# Editing a minibinder against a leucine-rich repeat protein

The target is a leucine-rich repeat protein from *Methanosarcina thermophila*.

Target sequence: MELREIKDLIIKAKESNATMLDLSCQKLTSLPPEISKLENLKTLCMSCNKLISLPPEISKLENLTELEMSENQLTSLPPEISKLKNLTSLNISCNQLTSLPPKILELGLDIKWKYQFLQEGIFLEGNPLENPPIEIVKKGREDVINYFKFLEYGKSNH

Starting binder: SNYTYEETKDLYAFFMNETQKAYEHLVADGDAEKAAFHKGILDRKPEADRLLAQRRIGDMLALIRQ

Modelled complex:
Amino acid sequence: MELREIKDLIIKAKESNATMLDLSCQKLTSLPPEISKLENLKTLCMSCNKLISLPPEISKLENLTELEMSENQLTSLPPEISKLKNLTSLNISCNQLTSLPPKILELGLDIKWKYQFLQEGIFLEGNPLENPPIEIVKKGREDVINYFKFLEYGKSNH
Amino acid sequence: SNYTYEETKDLYAFFMNETQKAYEHLVADGDAEKAAFHKGILDRKPEADRLLAQRRIGDMLALIRQ
Repeated sequence: MELREIKDLIIKAKESNATMLDLSCQKLTSLPPEISKLENLKTLCMSCNKLISLPPEISKLENLTELEMSENQLTSLPPEISKLKNLTSLNISCNQLTSLPPKILELGLDIKWKYQFLQEGIFLEGNPLENPPIEIVKKGREDVINYFKFLEYGKSNH
Repeated sequence: SNYTYEETKDLYAFFMNETQKAYEHLVADGDAEKAAFHKGILDRKPEADRLLAQRRIGDMLALIRQ
């Protein structure tokens, strides 16, 4: 889909006060800044695109409860993701993440591997994670919390 | 979180539409293994639709989460 057609979809979504928007499989390399105008959006799917990063404007979607970003090229998550206080499901499976920002824990969501429909959590399968290691991520939120606490303790004592 | 029945219906419809798009995209790309995964979900849609209509949410979720 052409960029103009995507911007037109966003305009139509704004005019209809849409709560759901599907921009999957559009070969997008970036999120159009107009997305921040969709103040009522609760569900956003951007899966199967070519996104390398999430723009800061994503944090303006304060009503977002479900964010689907699987099958992109994400190399990092901005700390501002933690500002999405209503988020219950973050699917970032099949990206290029090597690390998680510790602030991701401020979402209050469990850390999970495999995505399942309507399950709450942060889903990470298919990323080359090193920090935390994949085996820690698979054990869940408490183990990830303990991993980051141990890492911080080690830095403070050395 | 607790979704109402109407919210569940909307999210289910959205999920199934996404699954159909992903299937078509993966077929076009020649990724047979990933396409087959999505096809499996789509093949279960008629029964999942029935379970949802009967308000059997737990059974519907168990079916599509296979």

All structures and binding outcomes here are predictions, with no measurements behind them.

## Candidate 1: F15W

F15W ranks about the same as the starting binder, which remains the working design. In the binder's first helix, F15 rests against target F117, and tryptophan does likewise. The larger ring finds no additional partner.

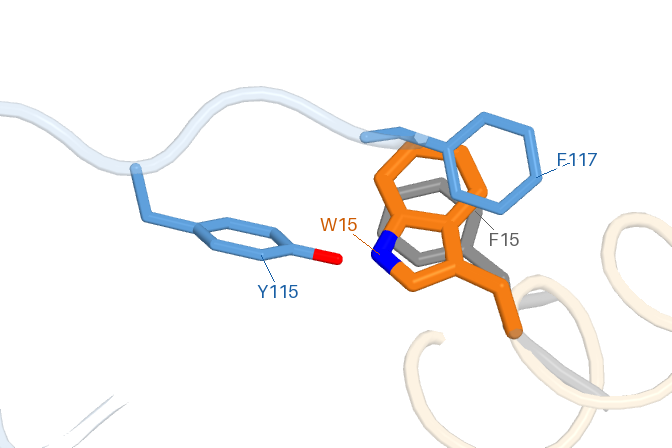
F15W near target Y115 and F117, with the old side chain in gray, the new one in orange and target residues in blue. Here and below, any dashes link polar atoms that lie close in one sampled model; the text counts only contacts that most of the models share.

## Candidate 2: D10I/I64L

With D10I/I64L, predicted binding is far weaker, and the pair is dropped. Beforehand, binder D10 in helix 1 touches target M20, and binder I64 in helix 3 meets target F117. The edited binder cannot be placed reliably on the target, so contacts cannot explain the loss or assign it to either edit.

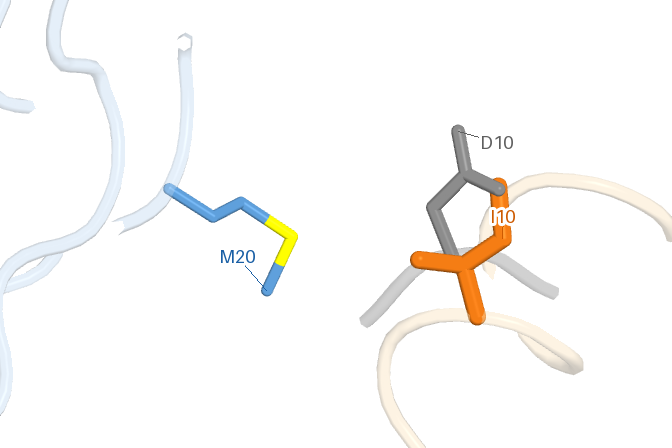
The D10I edit beside target M20.

## Candidate 3: L26Y

L26Y ranks better and becomes part of the working design. The leucine, in helix 1, has no consistent contact with the target. Tyrosine reaches target C48 and E71 and hydrogen-bonds to E71, so its ring and hydroxyl probably both help. Elsewhere, binder H25 gains contact with target C48, while binder D10 loses touch with target M20.

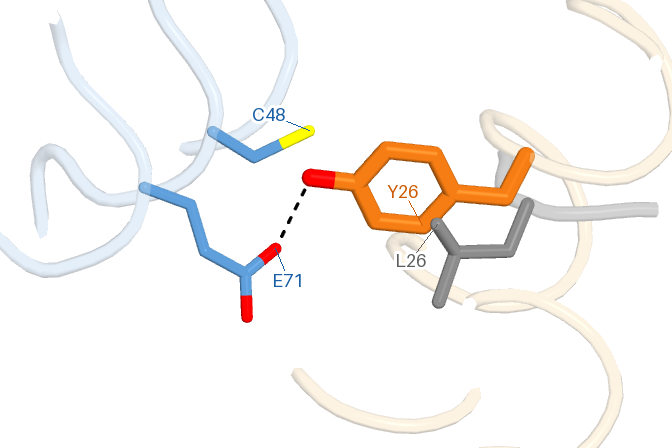
L26Y with target C48 and E71.

## Candidate 4: Y12I

Y12I weakens predicted binding, so tyrosine stays. Either side chain at this helix 1 position touches target F117, but with isoleucine present, neighboring binder L11 loses its own F117 contact. The tyrosine may help organize the hydrophobic cluster around that ring.

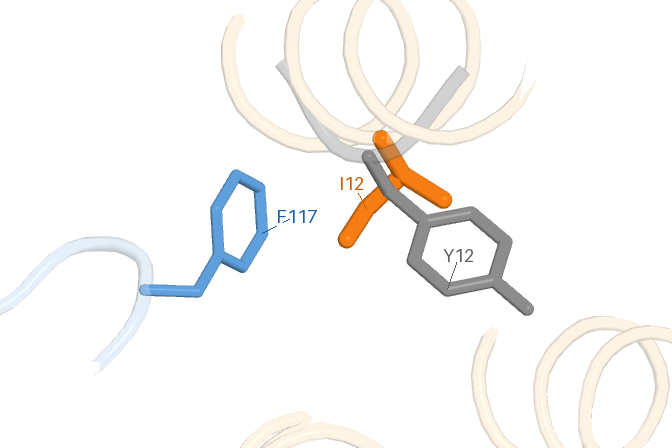
Y12I next to target F117.

## Candidate 5: K34R/H38Y

Predicted binding is stronger with K34R/H38Y, and both edits are carried forward. In helix 2, the original lysine and histidine only graze target E71. Both replacements settle against it, and Y38 adds a hydrogen bond. Their longer reach plausibly suits this acidic side chain, though the gain cannot be divided between the edits.

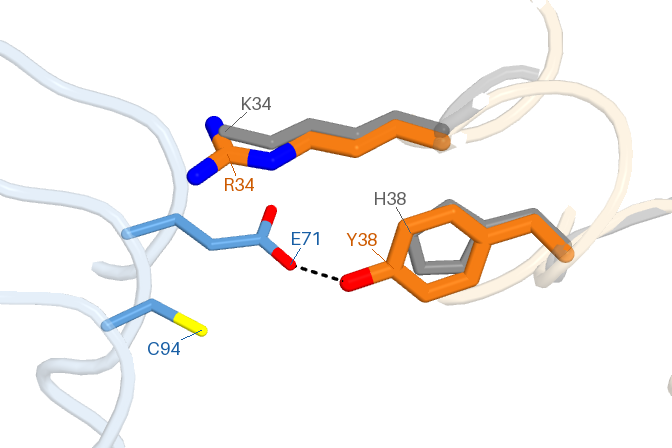
K34R/H38Y with target E71 and C94.

## Candidate 6: R34F

R34F ranks far worse, and the working design keeps arginine. R34 lies against target E71, whereas phenylalanine hardly reaches it. A flexible, positively charged side chain is probably a much better neighbor for glutamate than a rigid, nonpolar ring.

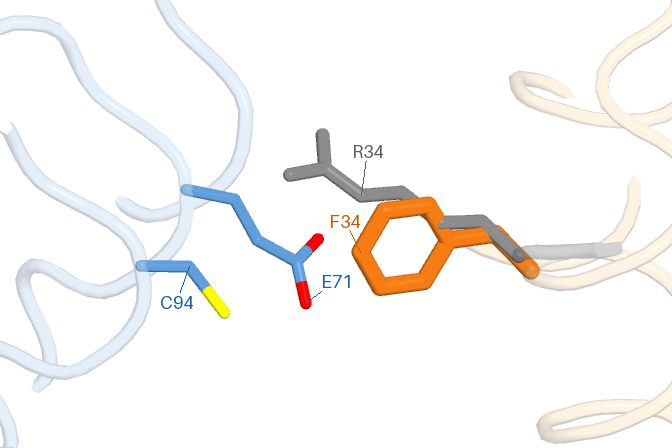
R34F near target E71 and C94.

## Candidate 7: E18T

E18T strengthens predicted binding and joins the working design. In helix 1, E18 touches target C45 but also puts a negative charge close to target D22. The smaller, neutral threonine keeps the C45 contact and fits against D22. Relief of charge repulsion is the likely benefit.

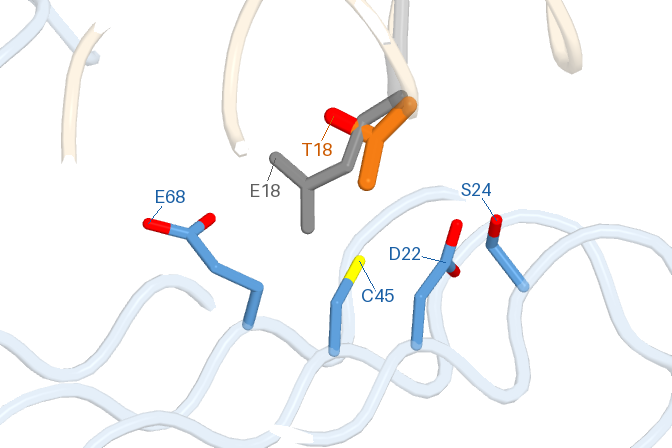
E18T among target D22, S24, C45 and E68.

## Candidate 8: T18R/R34E

The pair T18R/R34E ranks far worse, and neither edit is kept. At binder position 18, arginine retains target C45 but exchanges the D22 contact for one with target E68. At position 34, glutamate brings a like charge up to target E71. That repulsion is a plausible cause, although the bulkier residue at 18 may also contribute.

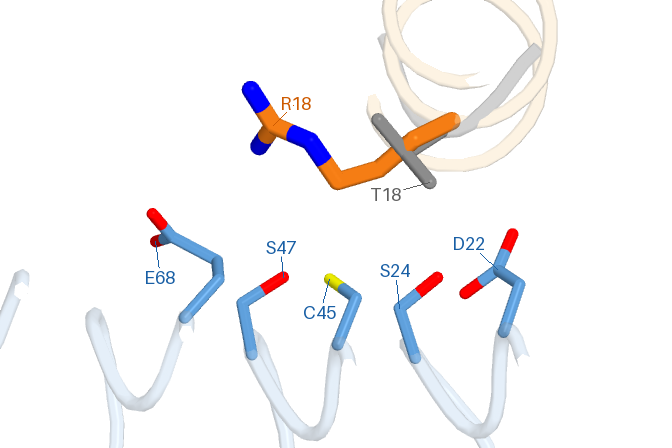
T18R with target D22, S24, C45, S47 and E68.

## Candidate 9: K21E

K21E gives weaker predicted binding and is set aside. From helix 1, K21 forms a salt bridge with target D22 and hydrogen-bonds to both the side chain and backbone of target S24. Glutamate still bonds to the S24 side chain, but loses the backbone bond and turns attraction to D22 into repulsion, which probably explains the decline.

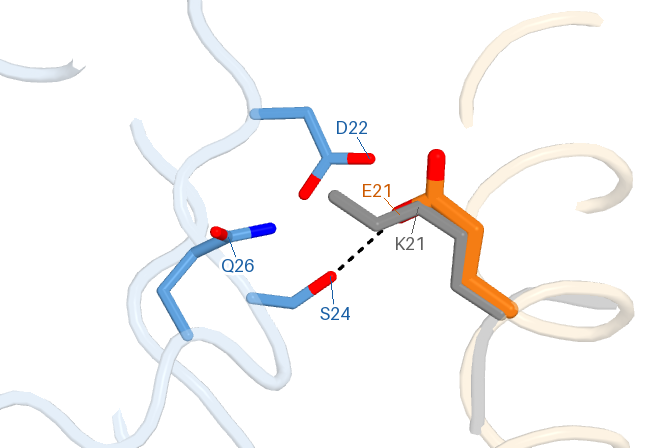
K21E beside target D22, S24 and Q26.

## Candidate 10: I64V

I64V leaves the ranking essentially unchanged, and the working design retains isoleucine. Both of these branched, nonpolar residues reach target F117 from helix 3. Isoleucine's extra carbon appears dispensable for that contact.

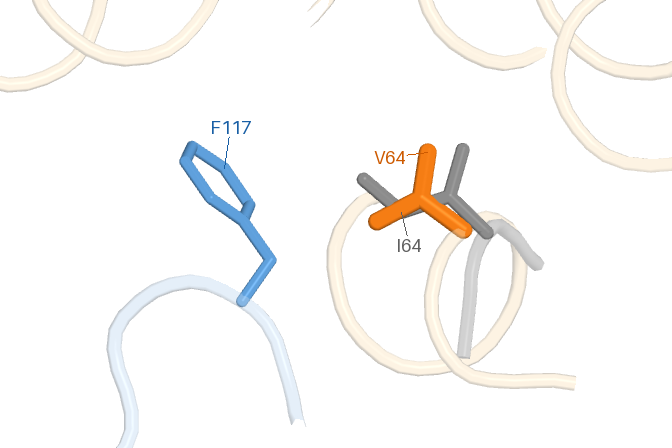
I64V alongside target F117.

## Candidate 11: K21Y

K21Y ranks worse, so lysine stays again. Tyrosine only brushes target D22, S24 and C25, replacing neither the salt bridge nor the hydrogen bonds. Together with K21E, this suggests that avoiding repulsion is not enough here: lysine's own polar interactions seem to matter.

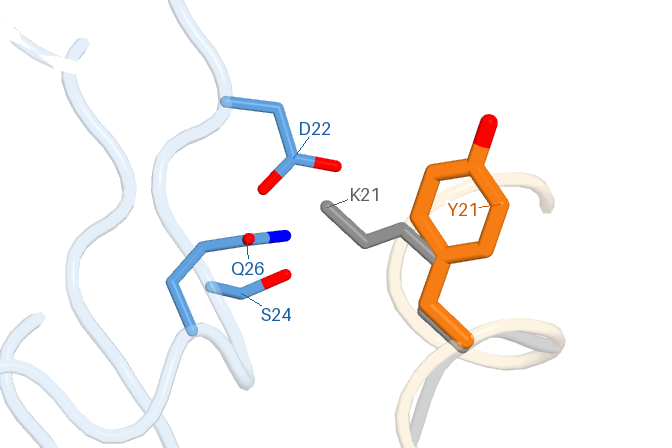
K21Y with target D22, S24 and Q26.

## Candidate 12: H25L/L61F

Predicted binding weakens with H25L/L61F, and both edits are discarded. In helix 1, H25 touches target C25 and C48, while leucine reaches only C25. In helix 3, F61 meets target F117 and L118 just as L61 does. Binder K21 picks up target C25, but binder R34 loses target E71. The lost contacts may account for the result, though neither edit can be singled out.

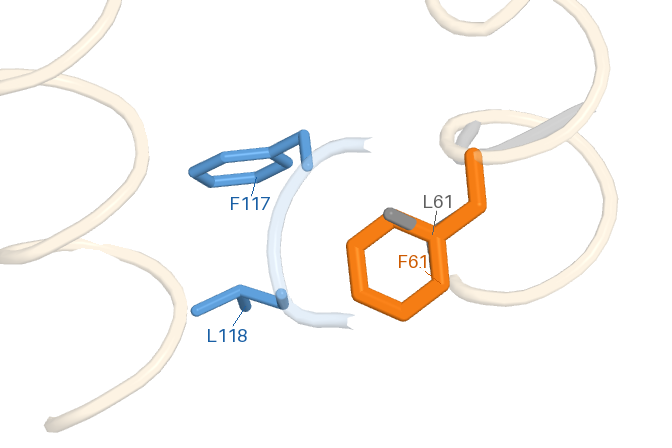
The L61F edit beside target F117 and L118.

## Candidate 13: R65K

R65K ranks about level with the working design and is not adopted. In helix 3, R65 lies along target Q116 and hydrogen-bonds to the backbone of target F117. Lysine keeps only the Q116 contact, but the backbone of binder Q66 gains a hydrogen bond to target Q116, which may compensate.

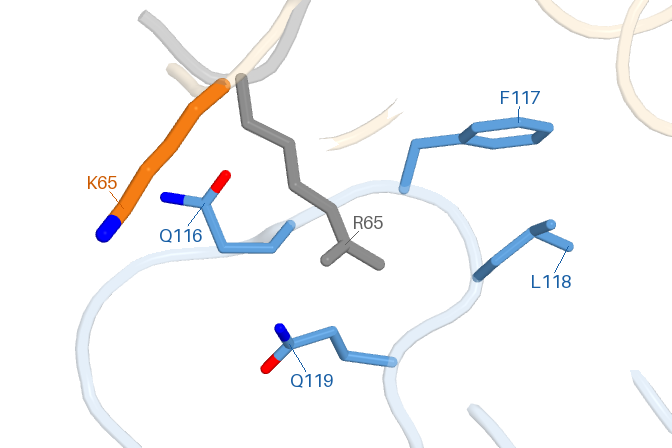
R65K with target Q116, F117, L118 and Q119.

## Candidate 14: F15E

F15E makes little difference to predicted binding, and phenylalanine stays. Glutamate still touches target F117, and binder S1 gains a contact with target E120. Since both tryptophan and glutamate are tolerated, position 15 seems to contribute little that depends on its chemistry, despite sitting at the interface.

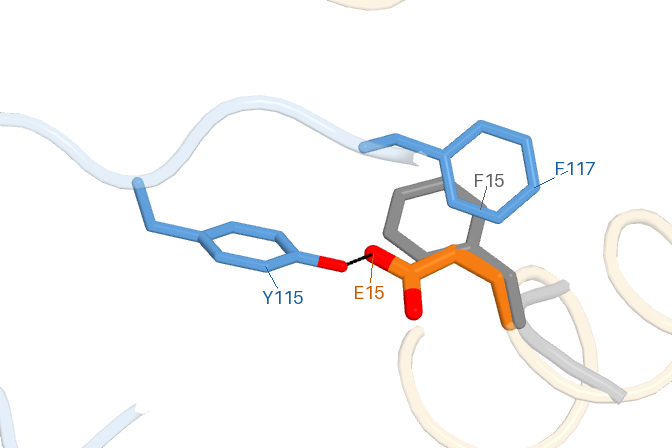
F15E near target Y115 and F117.

## Candidate 15: Y3K

The ranking holds roughly steady with Y3K, so the working design is unchanged. In the binder's N-terminal loop, Y3 hydrogen-bonds to target E66 and leans on target L118. Lysine makes a salt bridge to E66 and keeps the L118 contact, while binder S1 gains a hydrogen bond to target E120. This looks like an even exchange of polar interactions.

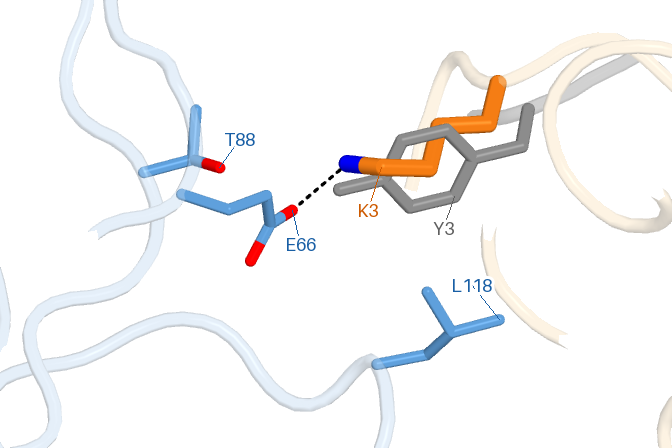
Y3K with target E66, T88 and L118.

## Candidate 16: L11I/F14Y

L11I/F14Y makes predicted binding far weaker and is not carried forward. In helix 1, L11 touches target M20, F117 and L118, but isoleucine keeps only F117. Y14 preserves the contacts of F14 with target M20, L21, D22, T43 and C45, and adds hydrogen bonds to the backbones of L21 and C45. Meanwhile, binder K21 loses its bond to the side chain of target S24. Lost packing may outweigh the new bonds, or the hydroxyl may shift the helix; the paired edits leave this unresolved.

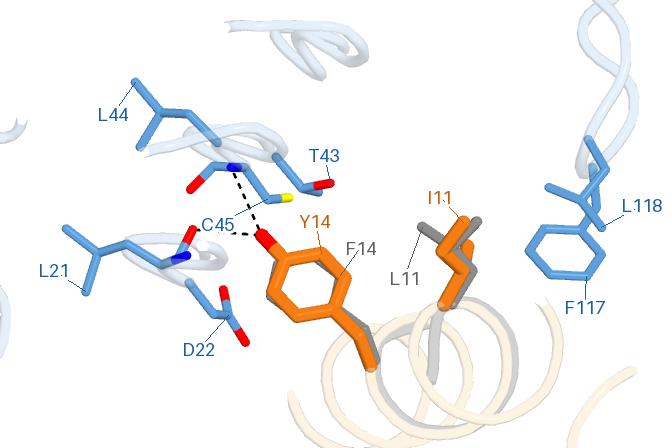
L11I/F14Y among target L21, D22, T43, L44, C45, F117 and L118.

## The final design

The best design is candidate 7, which carries E18T/L26Y/K34R/H38Y. It ranks far better than the starting binder, and its interface is predicted with confidence.

Final sequence: SNYTYEETKDLYAFFMNTTQKAYEHYVADGDAERAAFYKGILDRKPEADRLLAQRRIGDMLALIRQ

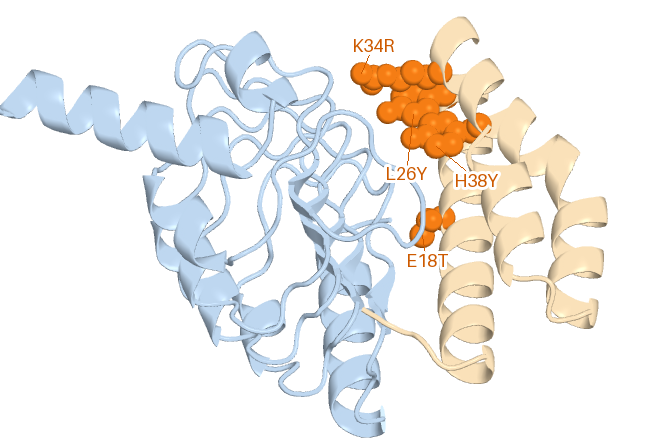
The whole final complex, with the target in pale blue, the binder in pale orange and the side chains changed by E18T/L26Y/K34R/H38Y as orange spheres.

## What this target wants from a binder

The predictions favor suitable partners for two acidic target residues. Around target E71, they favor hydrogen-bonding tyrosines at binder positions 26 and 38 and arginine at 34, although Y38 is never tested alone. Near target D22 and S24, they favor lysine at binder position 21 and a small, neutral residue such as threonine at 18.

Hydrophobic contacts supply much of the remaining modelled interface. Binder L11, Y12, L61 and I64 gather around target F117, while binder F14 lies across the target strands bearing M20 and C45. Tyrosine is preferred to isoleucine at 12. Keeping binder D10, L11, F14, H25 and L61 is the cautious choice, since the evidence for each comes from paired edits. Binder positions 3, 15, 64 and 65 tolerate the single edits tried.

The predictions argue against placing negative charge beside target D22 or E71, replacing binder K21 or R34 with an aromatic ring, and thinning the packing around target F117.